# Reading a minibinder interface, substitution by substitution

The target is a nuclear transport factor 2 family protein from Sporichthya, and the starting design is a 63-residue minibinder.

Target sequence: MSMPAVLEDFFAAIEKRDVEAMSACFTEDATYATAVPLPALVGREAIVTMFGSLLGAVGSARFEIVGYTVDGDRVWTERIDHFTFGDRPVAIECMGVFELVEGDRIKAVRDYVDMNTWRERKGA

Starting design: MKPTYTIEELREGYREGDPRAFAVIIFVLMFAEDEYTDEELEQAYKLLEQLDPEAAEALRRLQ

The two are predicted to dock like this:
């Protein structure tokens, strides 16, 4: 069992709020679906814009990996994503799949999350 | 429009082919709804519907 280094780098970049390091984890044409079935963000610039906006809106962000499975170039992750809005912590369970390319970069991400639960927890 | 984007700014960015405009629409609808009025959110959903009708229908199903 070994988490690919690029994913460890991506999760660390989010927690460190290092947008440049986060951007380097993706291929130029990567896609990121933030909550299937919403349409995916297409391209590194769009992904960086979304995460830059999110990191600017929260006081902290941390993707806790509860478990994962590697299946070739696909990594399935069970996460708890932790944020703070102001001083208020909000967390949400997420299942995310990462598709990688040779050269160890992220080509596609699909996150699955219960949006009703997210909105209830965020909206207090 | 200080730290937030107006719906008109997002529409213009999209028409000019700026991939960041779509990203901000998604960010607002998922993470920043409480920063906007109900009218502004309705305009954002209508914009998404015009830009990507299948996505708008999918979002509507999530309620």
């Amino acid at each position: 069992m070994s988490m690919p280094a690029v994913l460890e780098d991506f999760f660390a970049a989010i927690e460190k709020r290092d947008v440049e390091a986060m951007s380097a984890c993706f291929t130029e044409d990567a896609t990121y679906a933030t909550a299937v079935p919403l349409p995916a963000l297409v391209g590194r610039e769009a992904i960086v814009t979304m995460f830059g906006s999110l990191l600017g809106a929260v006081g902290s962000a941390r993707f806790e990996i509860v478990g994962y499975t590697v299946d070739g170039d696909r990594v399935w992750t069970e996460r708890i994503d932790h944020f703070t809005f102001g001083d208020r912590p909000v967390a949400i369970e997420c299942m995310g799949v990462f598709e990688l390319v040779e050269g160890d970069r992220i080509k596609a991400v699909r996150d699955y999350v219960d949006m009703n639960t997210w909105r209830e927890r965020k909206g207090a | 429009m200080k730290p937030t984007y107006t719906i008109e700014e997002l529409r213009e960015g999209y028409r000019e082919g700026d991939p960041r405009a779509f990203a901000v629409i998604i960010f607002v609808l998922m993470f920043a709804e409480d920063e906007y009025t109900d009218e502004e959110l309705e305009q954002a959903y209508k914009l998404l519907e015009q830009l990507d009708p299948e996505a708008a229908e999918a979002l509507r199903r999530l309620q």

All structures here are predicted, and the binding verdicts are calculated from them rather than measured.

The binder rests mainly on its second helix. Phe22 lies against target Pro39 and Leu41, and Ala23 against target Ala46, Thr49 and Met50. Phe27, Met30 and Phe31 cover a largely hydrophobic surface including target Leu54, Met115 and Trp118. Arg20, Glu33 and Asp34 form salt bridges with target Glu45, Arg119 and Lys122, respectively. From the fourth helix, Ala55 and Leu59 reach target Pro39 and Leu38.

Each variant is built on and compared with the best design so far, the incumbent. Residues belong to the binder unless marked as the target's.

## 1. Glu33Gln/Asp52Glu

What happens when helix 2 loses a charge and a loop acid lengthens?

Prediction: The pair is expected to be harmless, and the starting design remains the incumbent. Gln33 gives up the salt bridge to target Arg119, and Glu52 loses a faint contact with target Pro39. That bridge appears dispensable here.

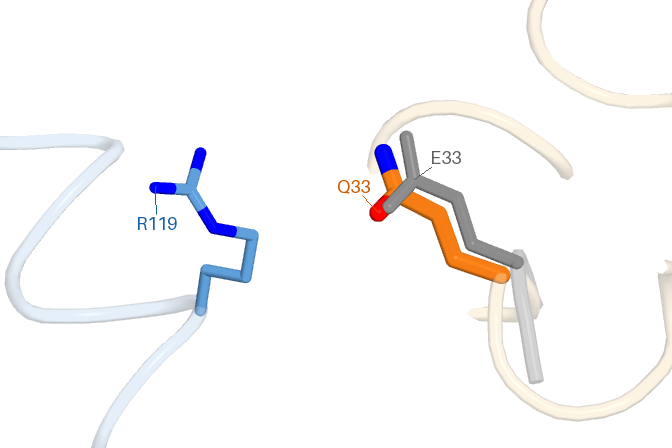
Glu33Gln beside target Arg119, with the old side chain gray, the new one orange and target residues blue. Only one of the repeated predictions is pictured each time, with dashes for its possible hydrogen bonds; a bond that most other predictions lack is treated as absent in the text.

## 2. Phe22Tyr

Does adding a hydroxyl to this helix 2 ring matter?

Prediction: It brings a large predicted gain, and Tyr22 is carried forward. The ring still lies against target Pro39 and Leu41, and now hydrogen-bonds to the Pro39 backbone. Tyrosine probably suits this loop because it serves both nonpolar side chains and an exposed polar backbone.

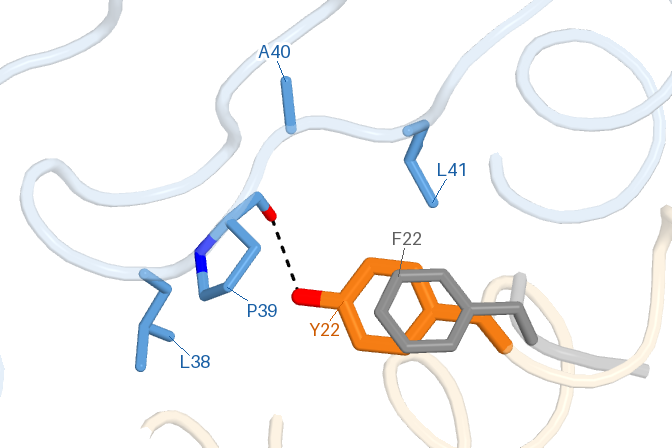
Phe22Tyr with target Leu38, Pro39, Ala40 and Leu41.

## 3. Leu59Phe

How does an aromatic ring fare in helix 4?

Prediction: The substitution is predicted to be neutral and is not kept. Phenylalanine meets target Leu38 as leucine did, and Leu62 now joins in. Either hydrophobic side chain seems adequate here.

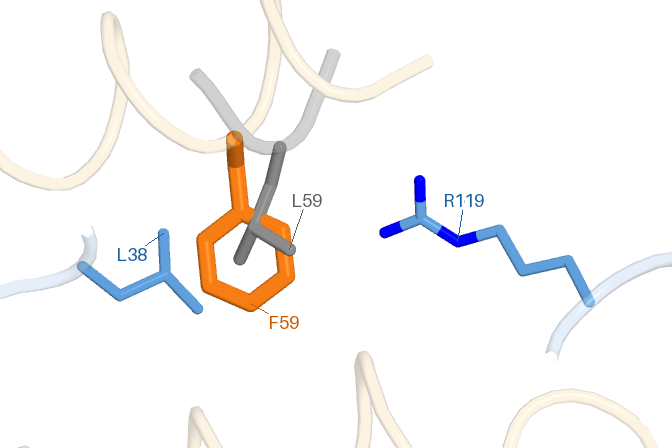
Leu59Phe with target Leu38 and Arg119.

## 4. Phe31Glu

What if an acid replaces this helix 2 ring?

Prediction: The variant underperforms in silico and is dropped. Phe31 nestled among target Met50, Leu54 and Trp118. Glutamate keeps Leu54 and hydrogen-bonds to Trp118 but leaves Met50, while Tyr22 loses target Pro39. The new bond probably cannot pay for placing a charge in a greasy patch.

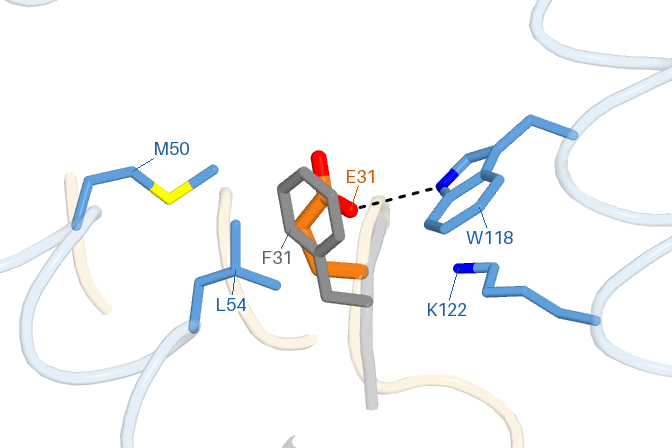
Phe31Glu with target Met50, Leu54, Trp118 and Lys122.

## 5. Ile26Glu

And an acid one turn earlier?

Prediction: Glutamate is expected to hurt, so Ile26 stays. Isoleucine only grazed target Thr34, whereas glutamate hydrogen-bonds to it and touches target Met50. However, Tyr5 loses target Ser53, and Arg20 loses its bridge to target Glu45. Accommodating the charge may disturb these more distant contacts.

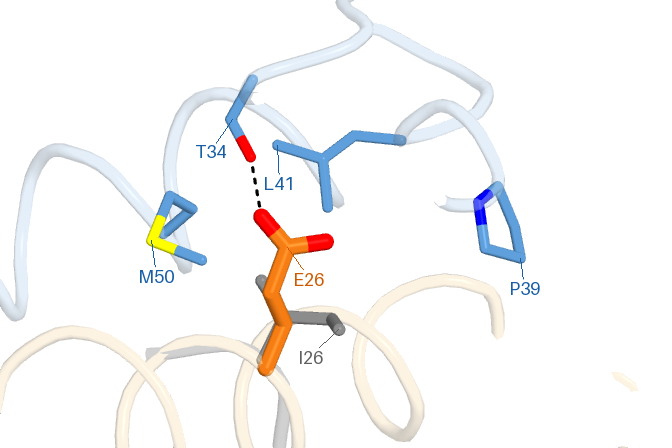
Ile26Glu with target Thr34, Pro39, Leu41 and Met50.

## 6. Tyr22Trp/Ala55Gly

What follows from a larger ring in helix 2 and a glycine in helix 4?

Prediction: The predicted loss is large, and the pair is discarded. Both original residues touched target Pro39, but the new complex is too uncertain to interpret. Tryptophan lacks tyrosine's hydroxyl and glycine can destabilize helices, so either could be responsible.

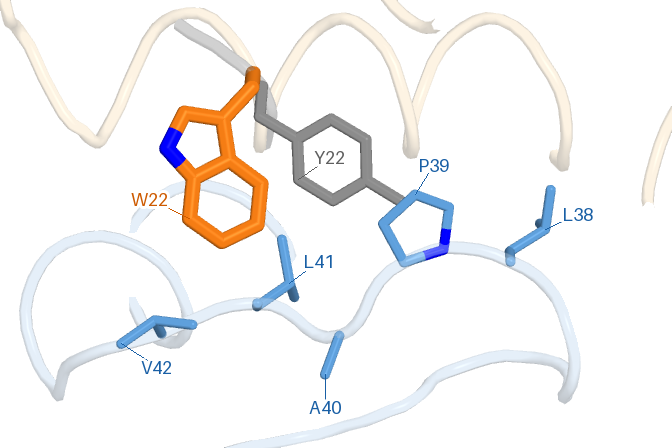
Tyr22Trp with target Leu38, Pro39, Ala40, Leu41 and Val42.

## 7. Phe27Trp/Glu33Gln

How does helix 2 respond to more bulk and less charge?

Prediction: This combination is predicted to be very harmful and is set aside. Trp27 adds target Met50 to the old contacts with Ser53, Leu54 and Ala57, and Gln33 again forfeits its salt bridge. Meanwhile, Tyr22 loses target Pro39. Since Gln33 was tolerated in variant 1, tryptophan's bulk is the likelier cause, though it is not isolated.

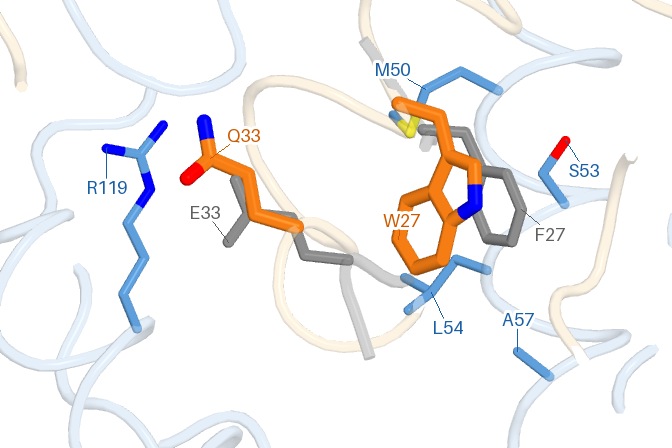
Phe27Trp/Glu33Gln with target Met50, Ser53, Leu54, Ala57 and Arg119.

## 8. Ala23Gln/Asp34Asn

What do two amides do in helix 2?

Prediction: They are predicted to be strongly deleterious, leaving the incumbent unchanged. No reliable binding geometry emerges. Glutamine may crowd the space alanine occupied against target Ala46, Thr49 and Met50, while asparagine lacks the charge that paired with target Lys122. Their effects cannot be separated.

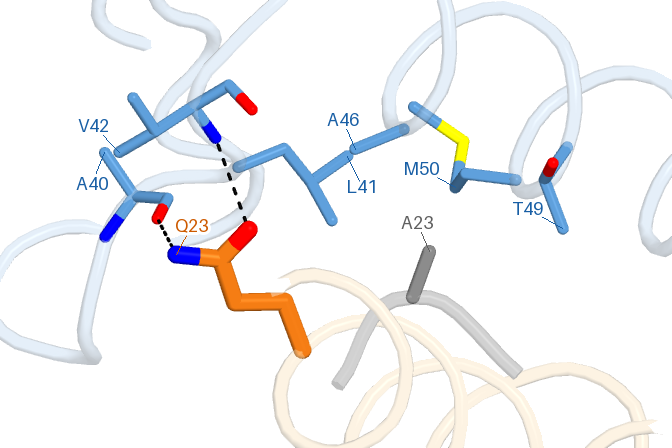
Ala23Gln with target Leu41, Ala46, Thr49 and Met50 among its neighbors.

## 9. Pro19Val/Phe31Leu

What about aliphatic replacements just before and within helix 2?

Prediction: The variant underperforms badly in silico and is dropped. Its placement on the target is uncertain. Pro19 only brushed target Glu45 and Ala46 but may shape the helix's start, and leucine may underfill Phe31's site beside target Trp118.

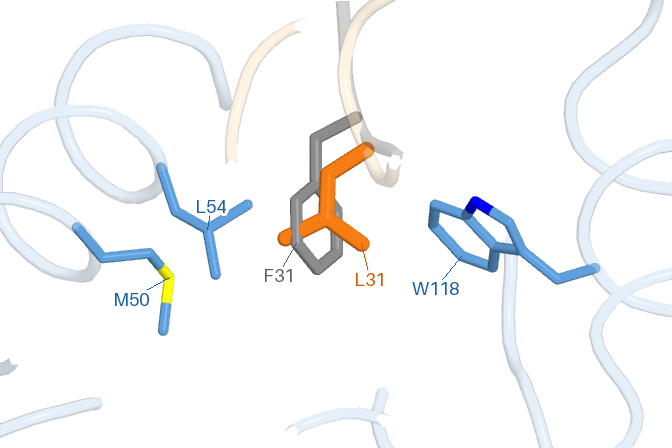
Phe31Leu with target Met50, Leu54 and Trp118.

## 10. Tyr22Arg/Gln63Glu

How do new charges in helix 2 and at the C-terminus fare?

Prediction: A large predicted loss rules them out. Arg22 still touches target Pro39 but loses the backbone hydrogen bond and target Leu41. Glu63 only skims target Arg119, which glutamine leaned against. Removing tyrosine plausibly matters, though both substitutions may contribute.

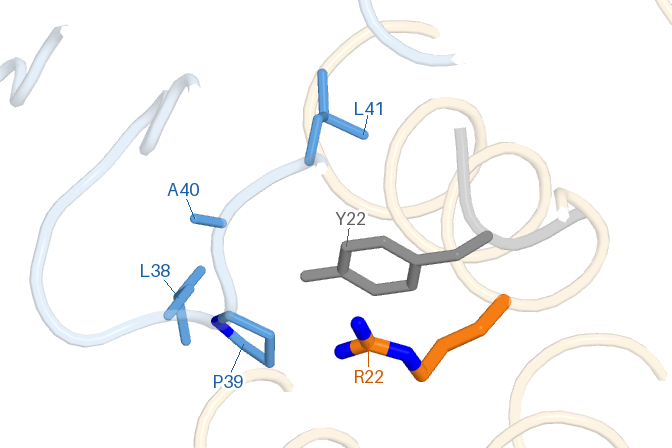
Tyr22Arg with target Leu38, Pro39, Ala40 and Leu41.

## 11. Phe27Tyr/Met30Leu

Do two conservative swaps in helix 2 register?

Prediction: Together they are predicted to be harmless, but they do not displace the incumbent. Tyr27 retains target Ser53 and Leu54 while losing Ala57. Leu30 trades target Thr34 for Leu38 and keeps Met115. Tyr5 also leaves target Ser53. Similar side chains seem to supply comparable packing.

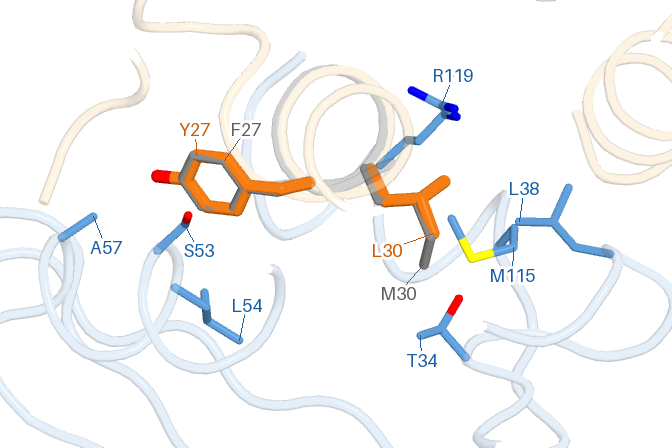
Phe27Tyr/Met30Leu with target Thr34, Leu38, Ser53, Leu54, Ala57 and Met115.

## 12. Met30Leu/Ala58Ile

What if the same leucine comes with a larger residue in helix 4?

Prediction: The pair is predicted to be helpful, and both substitutions are kept. Leu30 loses packing against target Thr34 and Met115 but retains its backbone hydrogen bond to Trp118. Ile58 settles against target Pro37 and Leu38, where alanine hardly reached Leu38. Better hydrophobic coverage of this loop is a plausible explanation, although Ile58 is never tested alone.

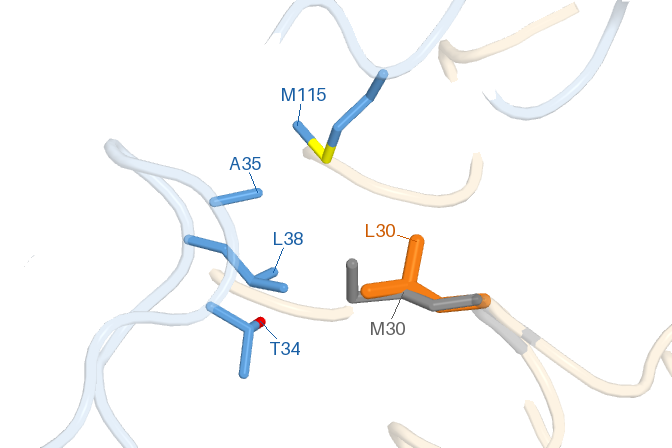
Met30Leu with target Thr34, Ala35, Leu38 and Met115.

## 13. Pro3Thr/Asp52Ser

What do small hydroxyl-bearing residues do in two loops?

Prediction: This variant outperforms the incumbent in silico and replaces it. Pro3 had no stable contact, whereas Thr3 lies against target Gly56 and Ala57. Met1 now reaches target Gly52, and Lys2 makes a backbone hydrogen bond with target Ser53. Ser52 eases away from target Pro39. Removing proline may let the N-terminus settle onto the target helix, but the pair shares the credit.

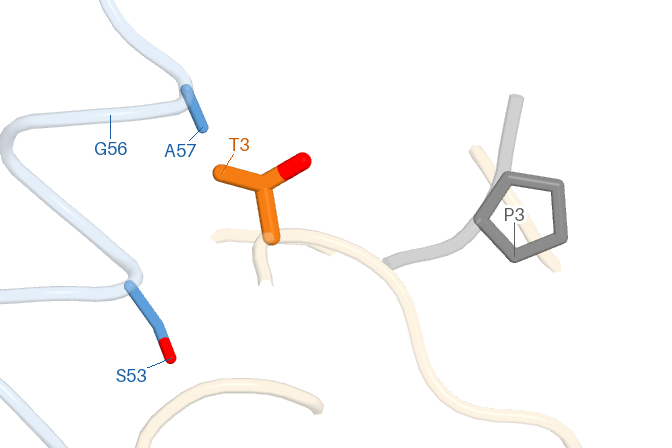
Pro3Thr with target Ser53, Gly56 and Ala57, the old binder laid onto the new pose.

## 14. Phe27Tyr/Leu59Phe

How do two previously tried substitutions behave together in this background?

Prediction: They are expected to help, and both are carried forward. Tyr27 keeps target Ser53 and Leu54. Phe59 keeps target Leu38 and Met115 but loses a backbone hydrogen bond to Arg119. Nearby, Leu62 gains target Arg119 and Gln63 bonds to target Asn116. Both substitutions appeared in neutral variants earlier, so the benefit may depend on their pairing or on the intervening changes.

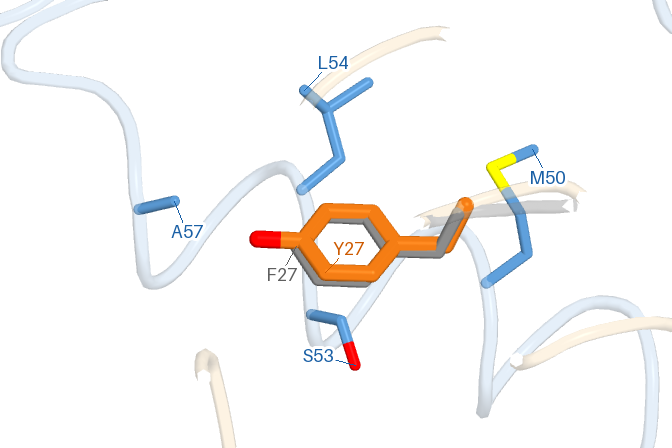
Phe27Tyr with target Met50, Ser53, Leu54 and Ala57.

## 15. Met1Phe/Ile26Gln

What comes of an N-terminal ring and an amide in helix 2?

Prediction: No clear change is predicted, and the incumbent stands. Phe1 adds target Val48 and Thr49 to methionine's contacts with Val19 and Gly52. Gln26 hydrogen-bonds to target Thr34 and sits against Leu38 and Leu41. Extra contacts evidently need not improve a prediction. The contrast with Glu26 suggests that this position tolerates polarity better than negative charge.

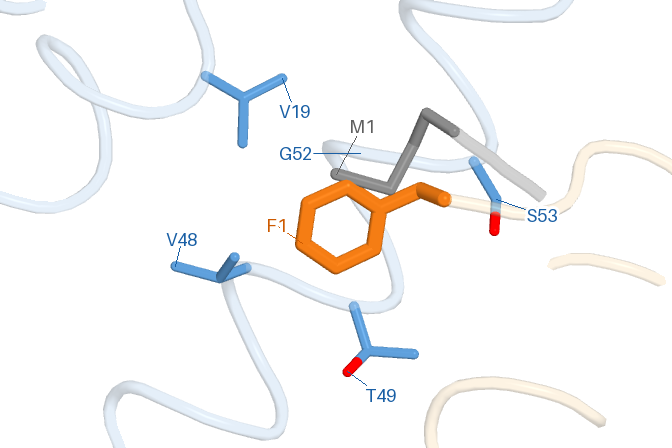
Met1Phe with target Val19, Val48, Thr49, Gly52 and Ser53.

## 16. Met1Phe/Val24Thr

And the same ring with a threonine in helix 2?

Prediction: This pair is also predicted to be neutral and is not adopted. Phe1 repeats its broader contact, and Thr24, like valine, only brushes target Thr49. Both positions may be too peripheral for these swaps to matter.

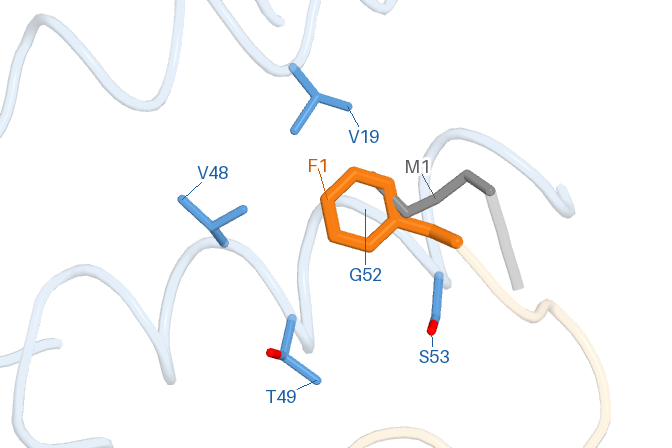
Met1Phe with target Val19, Val48, Thr49, Gly52 and Ser53.

## 17. Leu41Ile

Does exchanging isomers in the binder's third helix matter?

Prediction: Isoleucine is predicted to be harmful, so leucine stays. Neither steadily touches the target, and the contacts offer no explanation. Isoleucine's branching near the backbone might disturb the binder's own helix or packing.

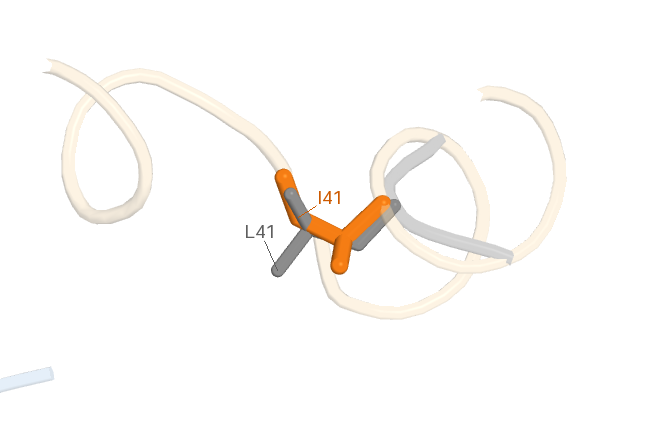
Binder Leu41Ile, with no target residue close enough to draw.

## 18. Met1His/Tyr22Phe

What if the chain starts with histidine and position 22 reverts?

Prediction: The result is a predicted loss, and neither is kept. His1 preserves contact with target Val19 and Gly52. Phe22 keeps its packing but loses the hydrogen bond to target Pro39, and Glu54 also leaves that proline. Variant 2 points toward the missing hydroxyl, though histidine may contribute.

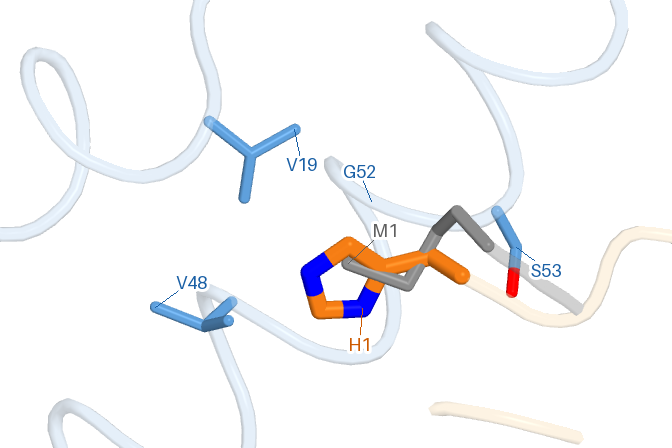
Met1His with target Val19, Val48, Gly52 and Ser53.

## 19. Arg20Lys/Ala55Met

How do a different base in helix 2 and a longer side chain in helix 4 fare?

Prediction: They are expected to hurt greatly and are discarded. Lys20 retains the salt bridge to target Glu45, and Met55 adds target Leu38 to its Pro39 contact. Yet Glu54 loses target Pro39, Ile58 loses target Pro37, and Glu33's bridge breaks. Methionine may wedge helix 4 away from the loop, although lysine cannot be cleared.

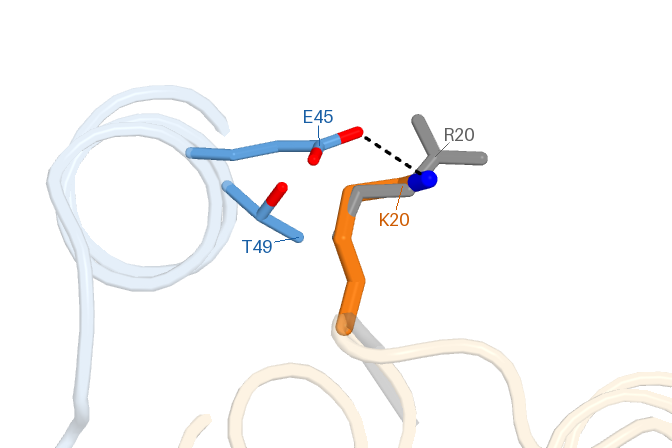
Arg20Lys with target Glu45 and Thr49.

## The final design

Variant 14 is the overall best, with a confidently modelled interface and a large predicted gain over the start. It carries Pro3Thr/Phe22Tyr/Phe27Tyr/Met30Leu/Asp52Ser/Ala58Ile/Leu59Phe.

Final sequence: MKTTYTIEELREGYREGDPRAYAVIIYVLLFAEDEYTDEELEQAYKLLEQLSPEAAEIFRRLQ

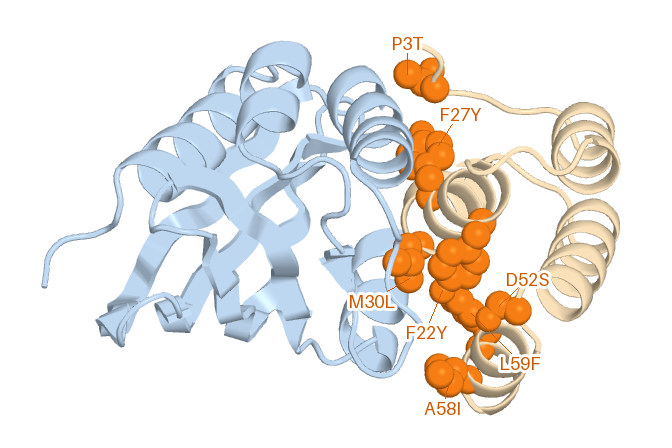
The final complex, with the target pale blue, the binder pale orange and side chains that differ from the start as orange spheres.

## What this target wants

The predictions most clearly favor tyrosine at binder position 22, packing against target Pro39 and Leu41 while bonding to the loop's backbone. They also favor Phe31 against target Met50, Leu54 and Trp118, with phenylalanine or tyrosine at 27.

Evidence from paired substitutions supports hydrophobic residues at 58 and 59 beside target Leu38, alanine at 23 and 55, and a threonine-bearing N-terminus along target Gly52 to Ala57. Arg20, Glu33 and Asp34 complement the target's surrounding charges, though Glu33's bridge looked optional early on.

The predictions discourage acids at 26 and 31, isoleucine at binder position 41 and, less certainly, tryptophan at 27 or any replacement of Tyr22. New contacts tend to be poor compensation when established ones are displaced.